Tuning a minibinder against a Treponema oxidase family protein

The binder covers a stretch of β-sheet, with its exposed edge and adjoining loops, on a pyridoxamine 5'-phosphate oxidase family protein from Treponema. The surface has a hydrophobic middle and a polar, partly charged rim. Everything said here about binding, structures and outcomes alike, comes from computational prediction rather than measurement.

Target, possibly one domain of the protein: MAWTQEKALTYAEEAQSAILVTVTEGGLPEVRHVGGYGIVTSEKGAIFYLNTGKDSAKVAQIARNPSVSLIFQHGHQDGLKNVTLYGKARLAAEEERPEAEAAIHKRRPQAVFDDTKVIVKVQVEKIKVLDFSEEVKVQEIKL

Starting binder, 65 residues: GTYKIEADPNFDKSELAEIILAFPFDNEDDEVTITVKPSGDDDTDDIIQRIASIYYEVLDRLRNR

Structure prediction before any mutation:
């Protein structure tokens, strides 16, 4: 059975953590684990919000190059399947903070939004689903 | 804190897993950051997926300690 957009985004929201890929100043991919995120879905598409350190390398990299991807997997034992979101990142605007904080708190009620943090907003443009248990093992969904 | 490493297409999976496993994730913003150095005709997306798989394996081990 092919994955729907809704199934893929739910899979990502339910993952314990994500792998965020950014582009360095030198044009190389840089990869790290992140956990303080939330996902908002609507008729307009999907948004990934991340609460993260304002002085971190990832924030500086996003400011220079907004292209990012996010890999979600339900742990090691689910290694036959994962979901990758592709999109453009920027810092969330002040008017976007209530939505972002609600989405993040849904997954992490203990999240802290103090002045050492910023919220990164990713507008999702494409979803890639890998599911080696399906007949069609690779599926792409454009938003 | 942040610990930075570089990985090329021939990176040693056991060595990378050991580094991530040994890193003290004491704070929410602590991370091991891996810069991917492509080589020749290697598919960068494939390298990233292999790194992600190692990350999830190690995180499962840490959670189950």
């Amino acid at each position: 059975m092919a994955w729907t957009q809704e199934k893929a985004l739910t899979y990502a929201e339910e993952a314990q953590s994500a792998i965020l890929v950014t582009v360095t100043e030198g044009g190389l991919p840089e990869v790290r684990h992140v956990g303080g995120y939330g996902i908002v879905t609507s008729e307009k598409g999907a948004i990934f919000y991340l609460n993260t350190g304002k002085d971190s390398a990832k924030v500086a990299q996003i400011a220079r190059n907004p292209s990012v991807s996010l890999i979600f997997q339900h742990g090691h034992q689910d290694g036959l399947k994962n979901v990758t979101l592709y999109g453009k990142a920027r810092l969330a605007a002040e008017e976007e903070r209530p939505e972002a904080e609600a989405a993040i708190h849904k997954r992490r009620p203990q999240a802290v939004f103090d002045d050492t943090k910023v919220i990164v907003k990713v507008q999702v443009e494409k979803i890639k689903v890998l599911d080696f248990s399906e007949e069609v093992k690779v599926q792409e969904i454009k938003l | 804190g942040t610990y930075k490493i570089e990985a090329d297409p021939n990176f040693d999976k056991s060595e990378l897993a050991e580094i991530i496993l040994a890193f003290p994730f004491d704070n929410e913003d602590d991370e091991v950051t891996i810069t991917v150095k492509p080589s020749g005709d290697d598919d960068t997306d494939d390298i990233i997926q292999r790194i992600a798989s190692i990350y999830y394996e190690v995180l499962d081990r840490l959670r189950n300690r």

The binder's second strand pairs with the target's sheet edge at Pro29 and Val31, while its second helix lies across the target's Ile19, Val21 and Ile71 and reaches His76. Each mutant is built from the running best, initially the starting design, and compared with it. Changes are always in the binder, and the residues they touch are the target's.

Mutant 1. Thr33, in the second strand, touches target Glu30, and helical Tyr55 lies against Ile19, Arg32 and His33. What does p.Thr33Arg/p.Tyr55Asp do? Result: Predicted affinity decreases sharply, and no reliable complex emerges. Putting a carboxylate in place of a ring beside hydrophobic Ile19 is a plausible cause, though the arginine may contribute.

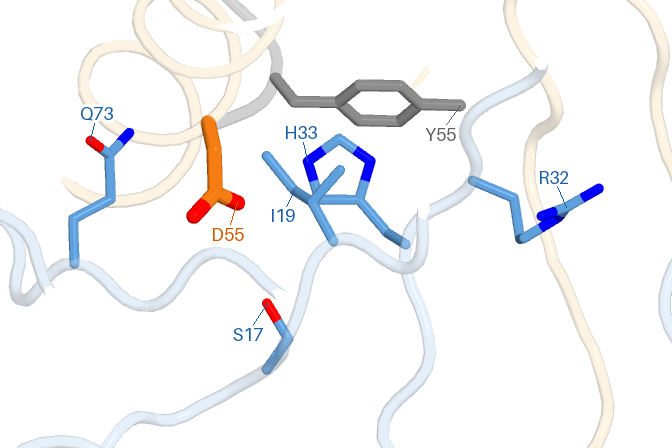
The p.Tyr55Asp change near target Ile19, Arg32 and His33, with the old side chain gray, the new one orange and target residues blue. Here and below, any dashes link polar atoms that lie close in one sampled model; the text goes by what most predictions agree on, which may be fewer bonds.

Mutant 2. How does p.Thr33Ile fare at the same strand position beside target Glu30? Result: It is predicted to improve binding and becomes the running best. Ile33 still touches Glu30. Binder Thr35 and Thr44 gain contact with target Glu30 and Pro29, respectively, while binder Glu31 loses its salt bridge to Arg32. Isoleucine suits β-strands and may fit better against Glu30's aliphatic stem.

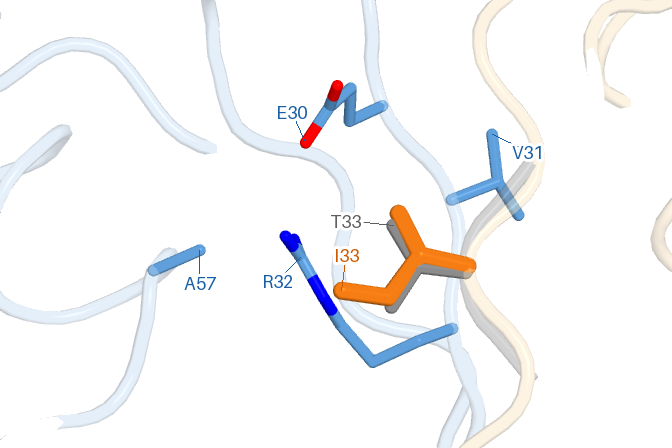
The p.Thr33Ile change with target Glu30, Val31 and Arg32.

Mutant 3. Loop residue Glu28 forms salt bridges with target Arg108 and Lys117, and helical Ala52 nestles against Ile19 and Ile71. What follows from p.Glu28Met/p.Ala52Ser? Result: The mutant scores far below the running best, with its placement uncertain. Either the lost charge or a hydroxyl in a nonpolar pocket could be responsible.

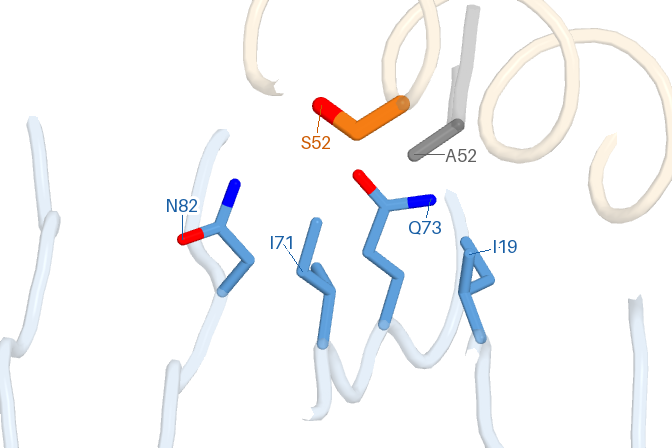
The p.Ala52Ser change with target Ile19 and Ile71.

Mutant 4. Strand residue Val36 touches target Pro29 and hydrogen-bonds to it, backbone to backbone. Helical Asp60 rests against Gly75 and hydrogen-bonds to His76. What is the effect of p.Val36Leu/p.Asp60Ala? Result: The pair is computed to be strongly unfavorable. Leu36 still touches Pro29 but loses the backbone bond, and Ala60 has no lasting contact. Both losses probably matter, despite a new salt bridge from binder Lys4 to target Glu30.

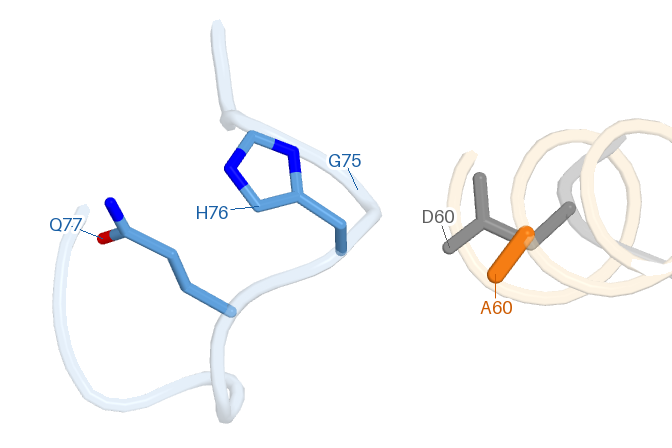
The p.Asp60Ala change with target Gly75, His76 and Gln77.

Mutant 5. Strand residue Ile34 pairs its backbone with target Val31, and helical Glu57 touches His76. Where does p.Ile34Glu/p.Glu57Gln lead? Result: Predicted affinity decreases steeply, and the model cannot place the binder with confidence. Glutamate beside nonpolar Val31 may upset the strand pairing, although the two changes are not separated.

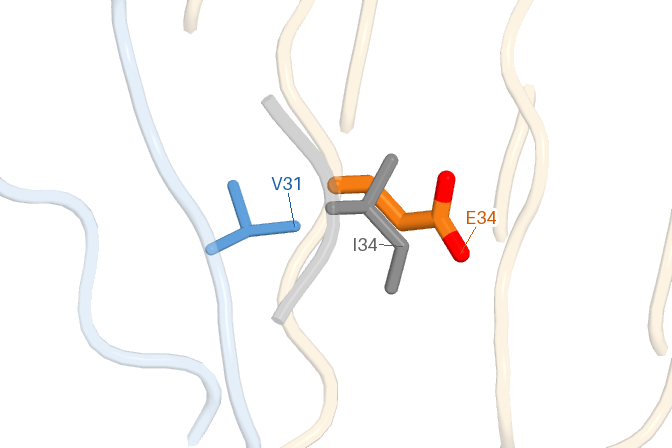
The p.Ile34Glu change with target Val31.

Mutant 6. Lys4, in the first strand, only grazes target Glu30 and Ala57, while Ile34 makes its backbone bond to Val31. What about p.Lys4Arg/p.Ile34Val? Result: Predicted affinity increases, and both changes are carried forward. Arg4 forms a salt bridge with Glu30, Val34 keeps the backbone bond, and binder Glu31 regains target Arg32. Arginine's reach and valine's strand preference could each help.

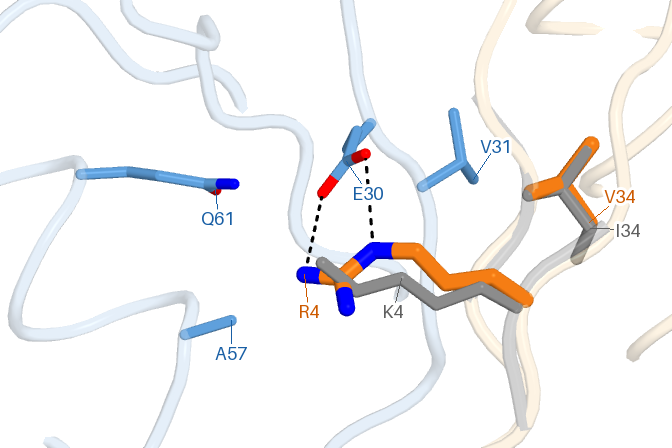
The p.Lys4Arg/p.Ile34Val changes with target Glu30, Val31, Ala57 and Gln61.

Mutant 7. Strand residue Thr35 touches target Leu28 and hydrogen-bonds to Glu30, while helical Thr44 brushes Pro29. How does p.Thr35Ser/p.Thr44Tyr compare? Result: Predicted binding is about the same, so neither change is kept. Ser35 retains the hydrogen bond but loses Leu28. Tyr44 settles against Pro29, while binder Ile48 loses target Val31. Gains and losses may cancel.

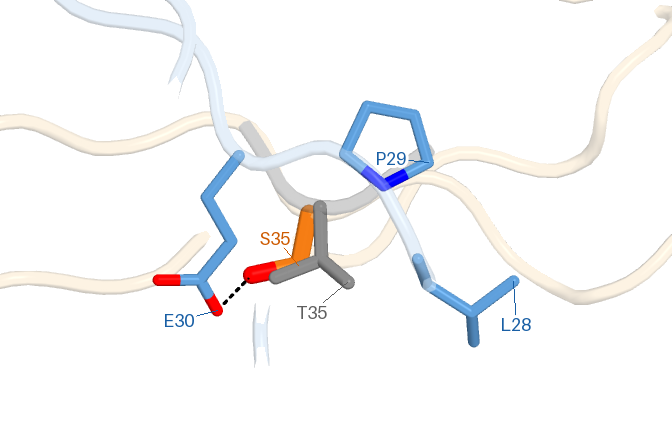
The p.Thr35Ser change with target Leu28, Pro29 and Glu30.

Mutant 8. In the second helix, Ile51 meets target Val31, and Ala52 meets Ile19 and Ile71. What happens with p.Ile51Phe/p.Ala52Gly? Result: This is predicted to impair binding severely, leaving no dependable arrangement of the chains. The ring may crowd Val31, while glycine removes a well-placed methyl group and may loosen the helix.

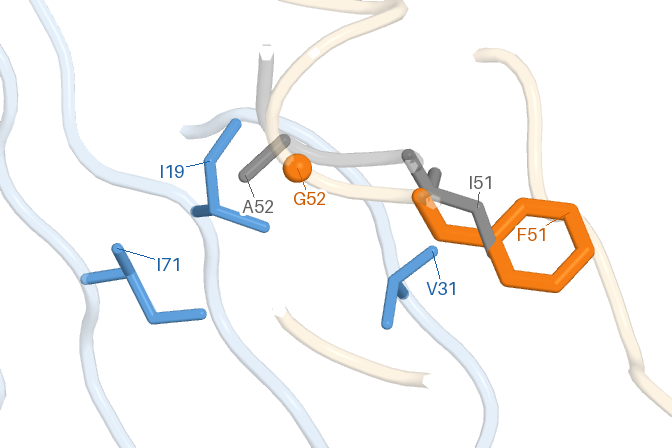
The p.Ile51Phe/p.Ala52Gly changes with target Ile19, Val31 and Ile71.

Mutant 9. Thr35 contacts target Leu28 and Glu30. Helical Tyr56 hydrogen-bonds to the backbone of Ser17, Ile71 and Gln73 and touches Ile19, Phe72 and Gly75. How does p.Thr35Asn/p.Tyr56Trp do? Result: It scores well below the running best, a large drop. Asn35 keeps Glu30 but loses Leu28, and Trp56 makes broad contact without tyrosine's hydrogen bonds. Tryptophan may be too bulky, or asparagine may suit the strand poorly.

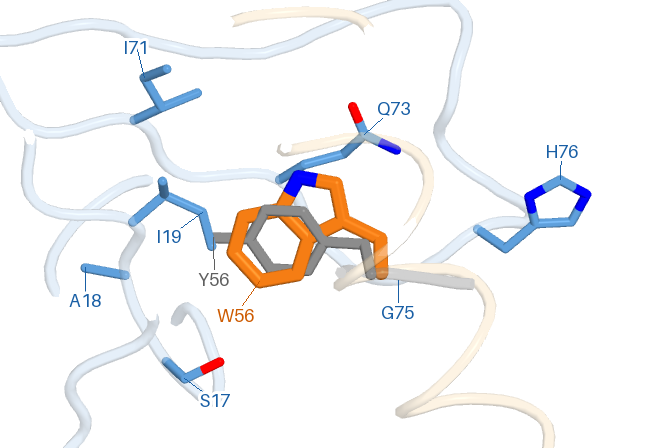
The p.Tyr56Trp change with target Ser17, Ala18, Ile19, Ile71 and Gln73.

Mutant 10. Helical Asp45 has no persistent target contact. Does p.Asp45Glu make a difference? Result: Predicted affinity holds level, and the running best stays. The longer side chain gains a hydrogen bond to target Tyr86 and a salt bridge with Lys128. Such peripheral bonds may only repay the cost of displacing water and restraining a flexible side chain.

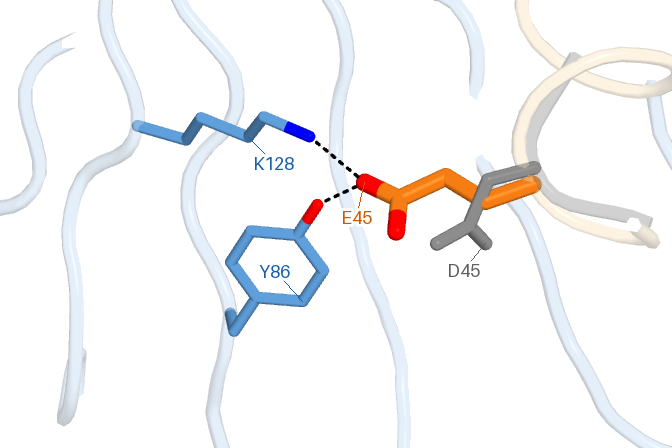
The p.Asp45Glu change with target Tyr86 and Lys128.

Mutant 11. Loop residue Phe25 leans on target His33, and helical Ser53 skims His76. What comes of p.Phe25Lys/p.Ser53Leu? Result: The combination is computed to be highly unfavorable. Lys25 loses His33, and Leu53 only brushes Gln73 and His76. Losing the aromatic ring may be the cost, though leucine's share is unknown.

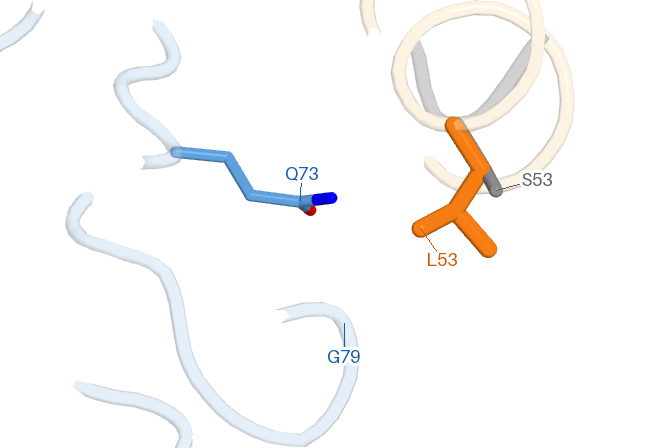
The p.Ser53Leu change with target Gln73 and Gly79.

Mutant 12. On the helix, Tyr55 covers target Ile19, Arg32 and His33, and Glu57 touches His76. How does p.Tyr55Phe/p.Glu57Val perform? Result: It scores alongside the running best and is set aside. Phe55 keeps Ile19 and Arg32, trading His33 for Val31, and Val57 still reaches His76. Neither the hydroxyl at 55 nor the charge at 57 appears essential, which points toward Asp55 and Glu34 as the trouble in mutants 1 and 5.

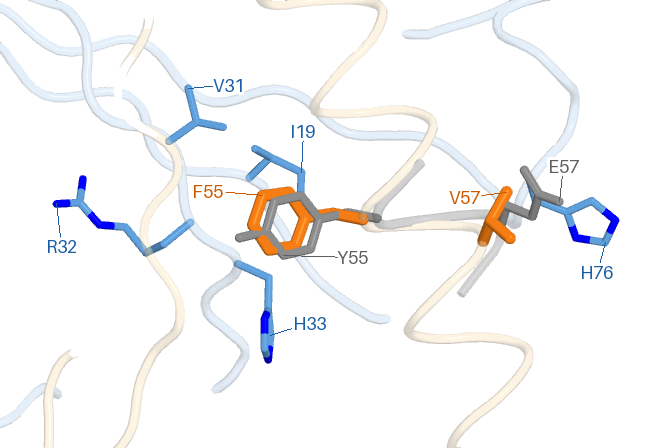
The p.Tyr55Phe/p.Glu57Val changes with target Ile19, Val31, Arg32, His33 and His76.

Mutant 13. Asp60 sits against target Gly75 and His76, accepting a hydrogen bond from the latter's backbone. What does p.Asp60Asn, similar in shape but neutral, bring? Result: Predicted affinity decreases. Asn60 loses the bond and scarcely reaches His76, and binder Tyr56 loses Gly75. This single change suggests that the carboxylate anchors the helix to the loop, consistent with Ala60 in mutant 4.

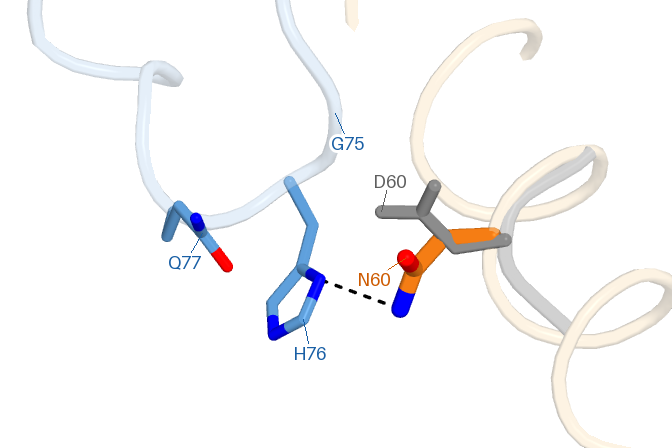
The p.Asp60Asn change with target Gly75, His76 and Gln77.

Mutant 14. Arg4 pairs with target Glu30, and Phe25 touches His33. What is predicted for p.Arg4Lys/p.Phe25Leu? Result: The pair is predicted to impair binding greatly. Lys4 keeps the salt bridge, whereas Leu25 loses His33. Suspicion again falls on the missing ring, though the change at 4 may add to the loss.

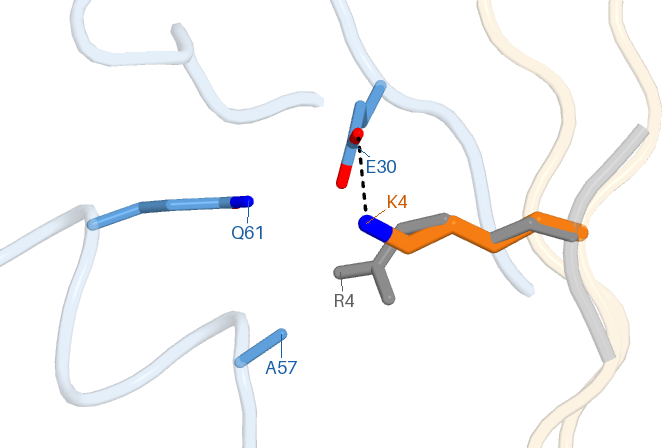
The p.Arg4Lys change with target Glu30, Ala57 and Gln61.

Mutant 15. Phe25 touches target His33, and helical Ile48 spans Val21, Pro29 and Val31. How does p.Phe25Gln/p.Ile48Ala turn out? Result: It scores below the running best. Gln25 has no lasting contact, and Ala48 reaches only Val21. Binder Thr35 and Val36 also lose their hydrogen bonds to the target's edge strand, so Ile48's bulk may support that pairing. The loss of Phe25 could equally explain the decline.

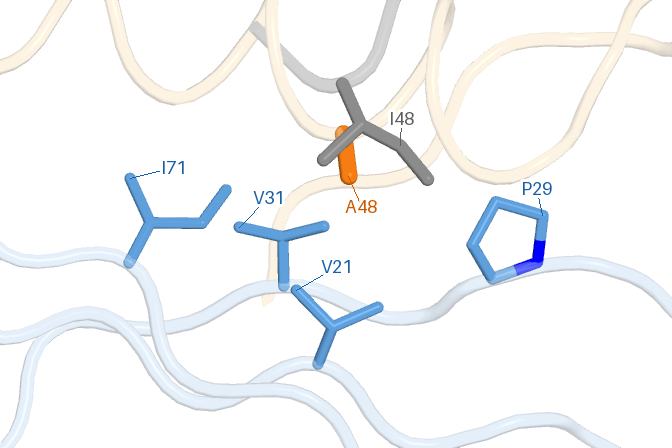
The p.Ile48Ala change with target Val21, Pro29, Val31 and Ile71.

Mutant 16. Tyr56 bonds to the target backbone at Ser17, Ile71 and Gln73 and touches Ile19, Phe72 and Gly75. What does p.Tyr56Val do? Result: Predicted affinity is essentially unchanged, and tyrosine stays. Val56 touches only Gln73 and Gly75, so the contacts do not explain this tolerance. Lost hydrogen bonds alone are therefore unlikely to account for mutant 9.

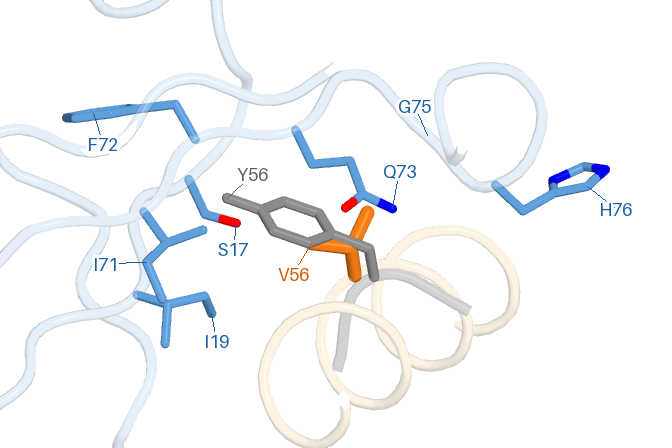
The p.Tyr56Val change with target Ser17, Ile19, Ile71, Phe72, Gln73 and Gly75.

Mutant 17. Neither Pro9, in a loop, nor Asn64, at the second helix's end, is in steady contact with the target. What is the effect of p.Pro9Ser/p.Asn64Ala? Result: Predicted affinity increases, making this the running best. Neither new residue engages the target, although binder Lys37 now touches Leu28. The contacts explain little; an effect on the binder's own fold is possible.

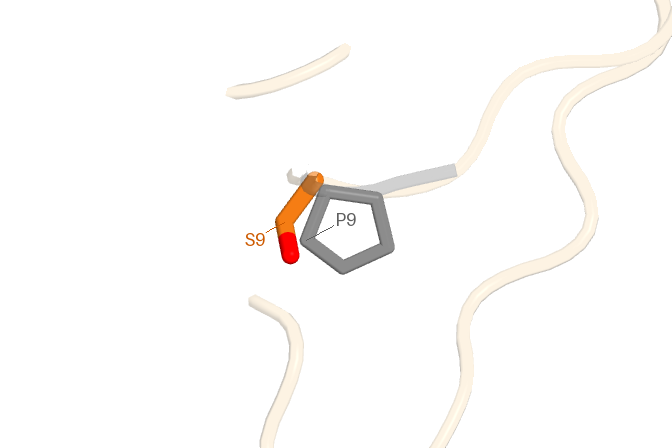
The p.Pro9Ser change, with no target residue close enough to draw.

Mutant 18. Helical Thr44 now rests against target Pro29. How does p.Thr44Val, which swaps hydroxyl for methyl, compare? Result: The change is computed to be neutral and is not kept. Val44 only skims Pro29. Together with Tyr44 in mutant 7, this suggests a permissive position.

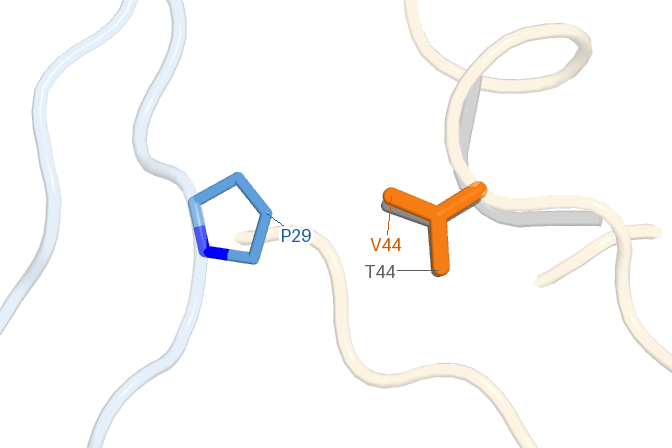
The p.Thr44Val change with target Pro29.

Mutant 19. Glu6, in the first strand, and Val58, in the second helix, have no lasting target contacts. What happens with p.Glu6Asn/p.Val58Ala? Result: The mutant scores about level with the running best, which stands. Neither new residue engages the target, plausibly explaining the small effect, although binder Phe25 regains contact with target His33.

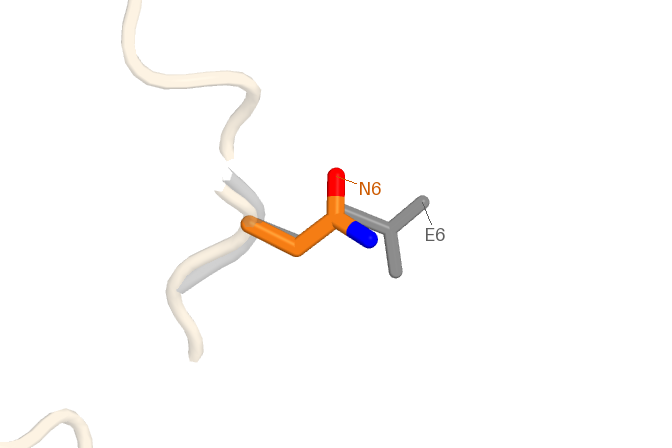
The p.Glu6Asn change, with no target residue close enough to draw.

The overall best is mutant 17, carrying p.Lys4Arg/p.Pro9Ser/p.Thr33Ile/p.Ile34Val/p.Asn64Ala. It has a confidently modelled interface and is predicted to bind far better than the starting design.

Final binder: GTYRIEADSNFDKSELAEIILAFPFDNEDDEVIVTVKPSGDDDTDDIIQRIASIYYEVLDRLRAR

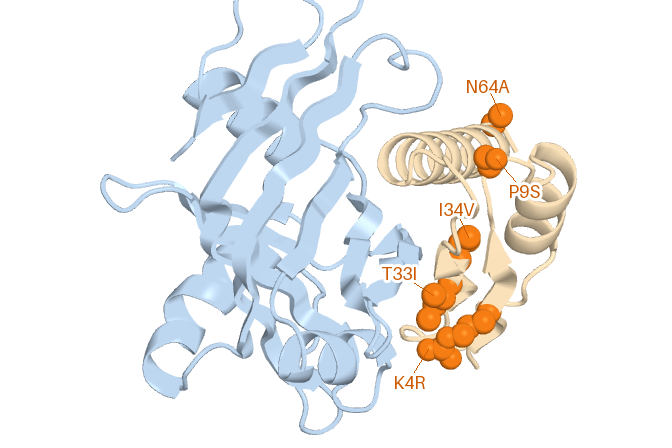
The whole final complex, target pale blue and binder pale orange, with side chains that differ from the start as orange spheres.

What does this target want? The predictions favor a binder strand paired with its Pro29 and Val31, using β-branched hydrophobic residues at binder positions 33, 34 and 36. Around the pairing, the best design places Arg4 and Thr35 against target Glu30, and acids at 28, 29 and 31 against target Lys117, Arg32 and Lys58.

On the binder's helix, they favor a close nonpolar fit to target Ile19, Val21, Val31 and Ile71: isoleucine at 48 and 51, alanine at 52 and an aromatic ring at 55. Aspartate at 60, facing target His76, is supported by a single change. Binder Phe25 also seems worth keeping, since every mutant replacing it scores lower, although its contact with target His33 comes and goes. Position 56 accepts tyrosine or valine, and 44, 45 and 57 tolerate the alternatives tried.

The predictions disfavor neutralizing binder Asp60. With less certainty, because these changes come in pairs, they also argue against acids at 34 or 55, serine or glycine at 52, and extra bulk at 36, 51 or 56.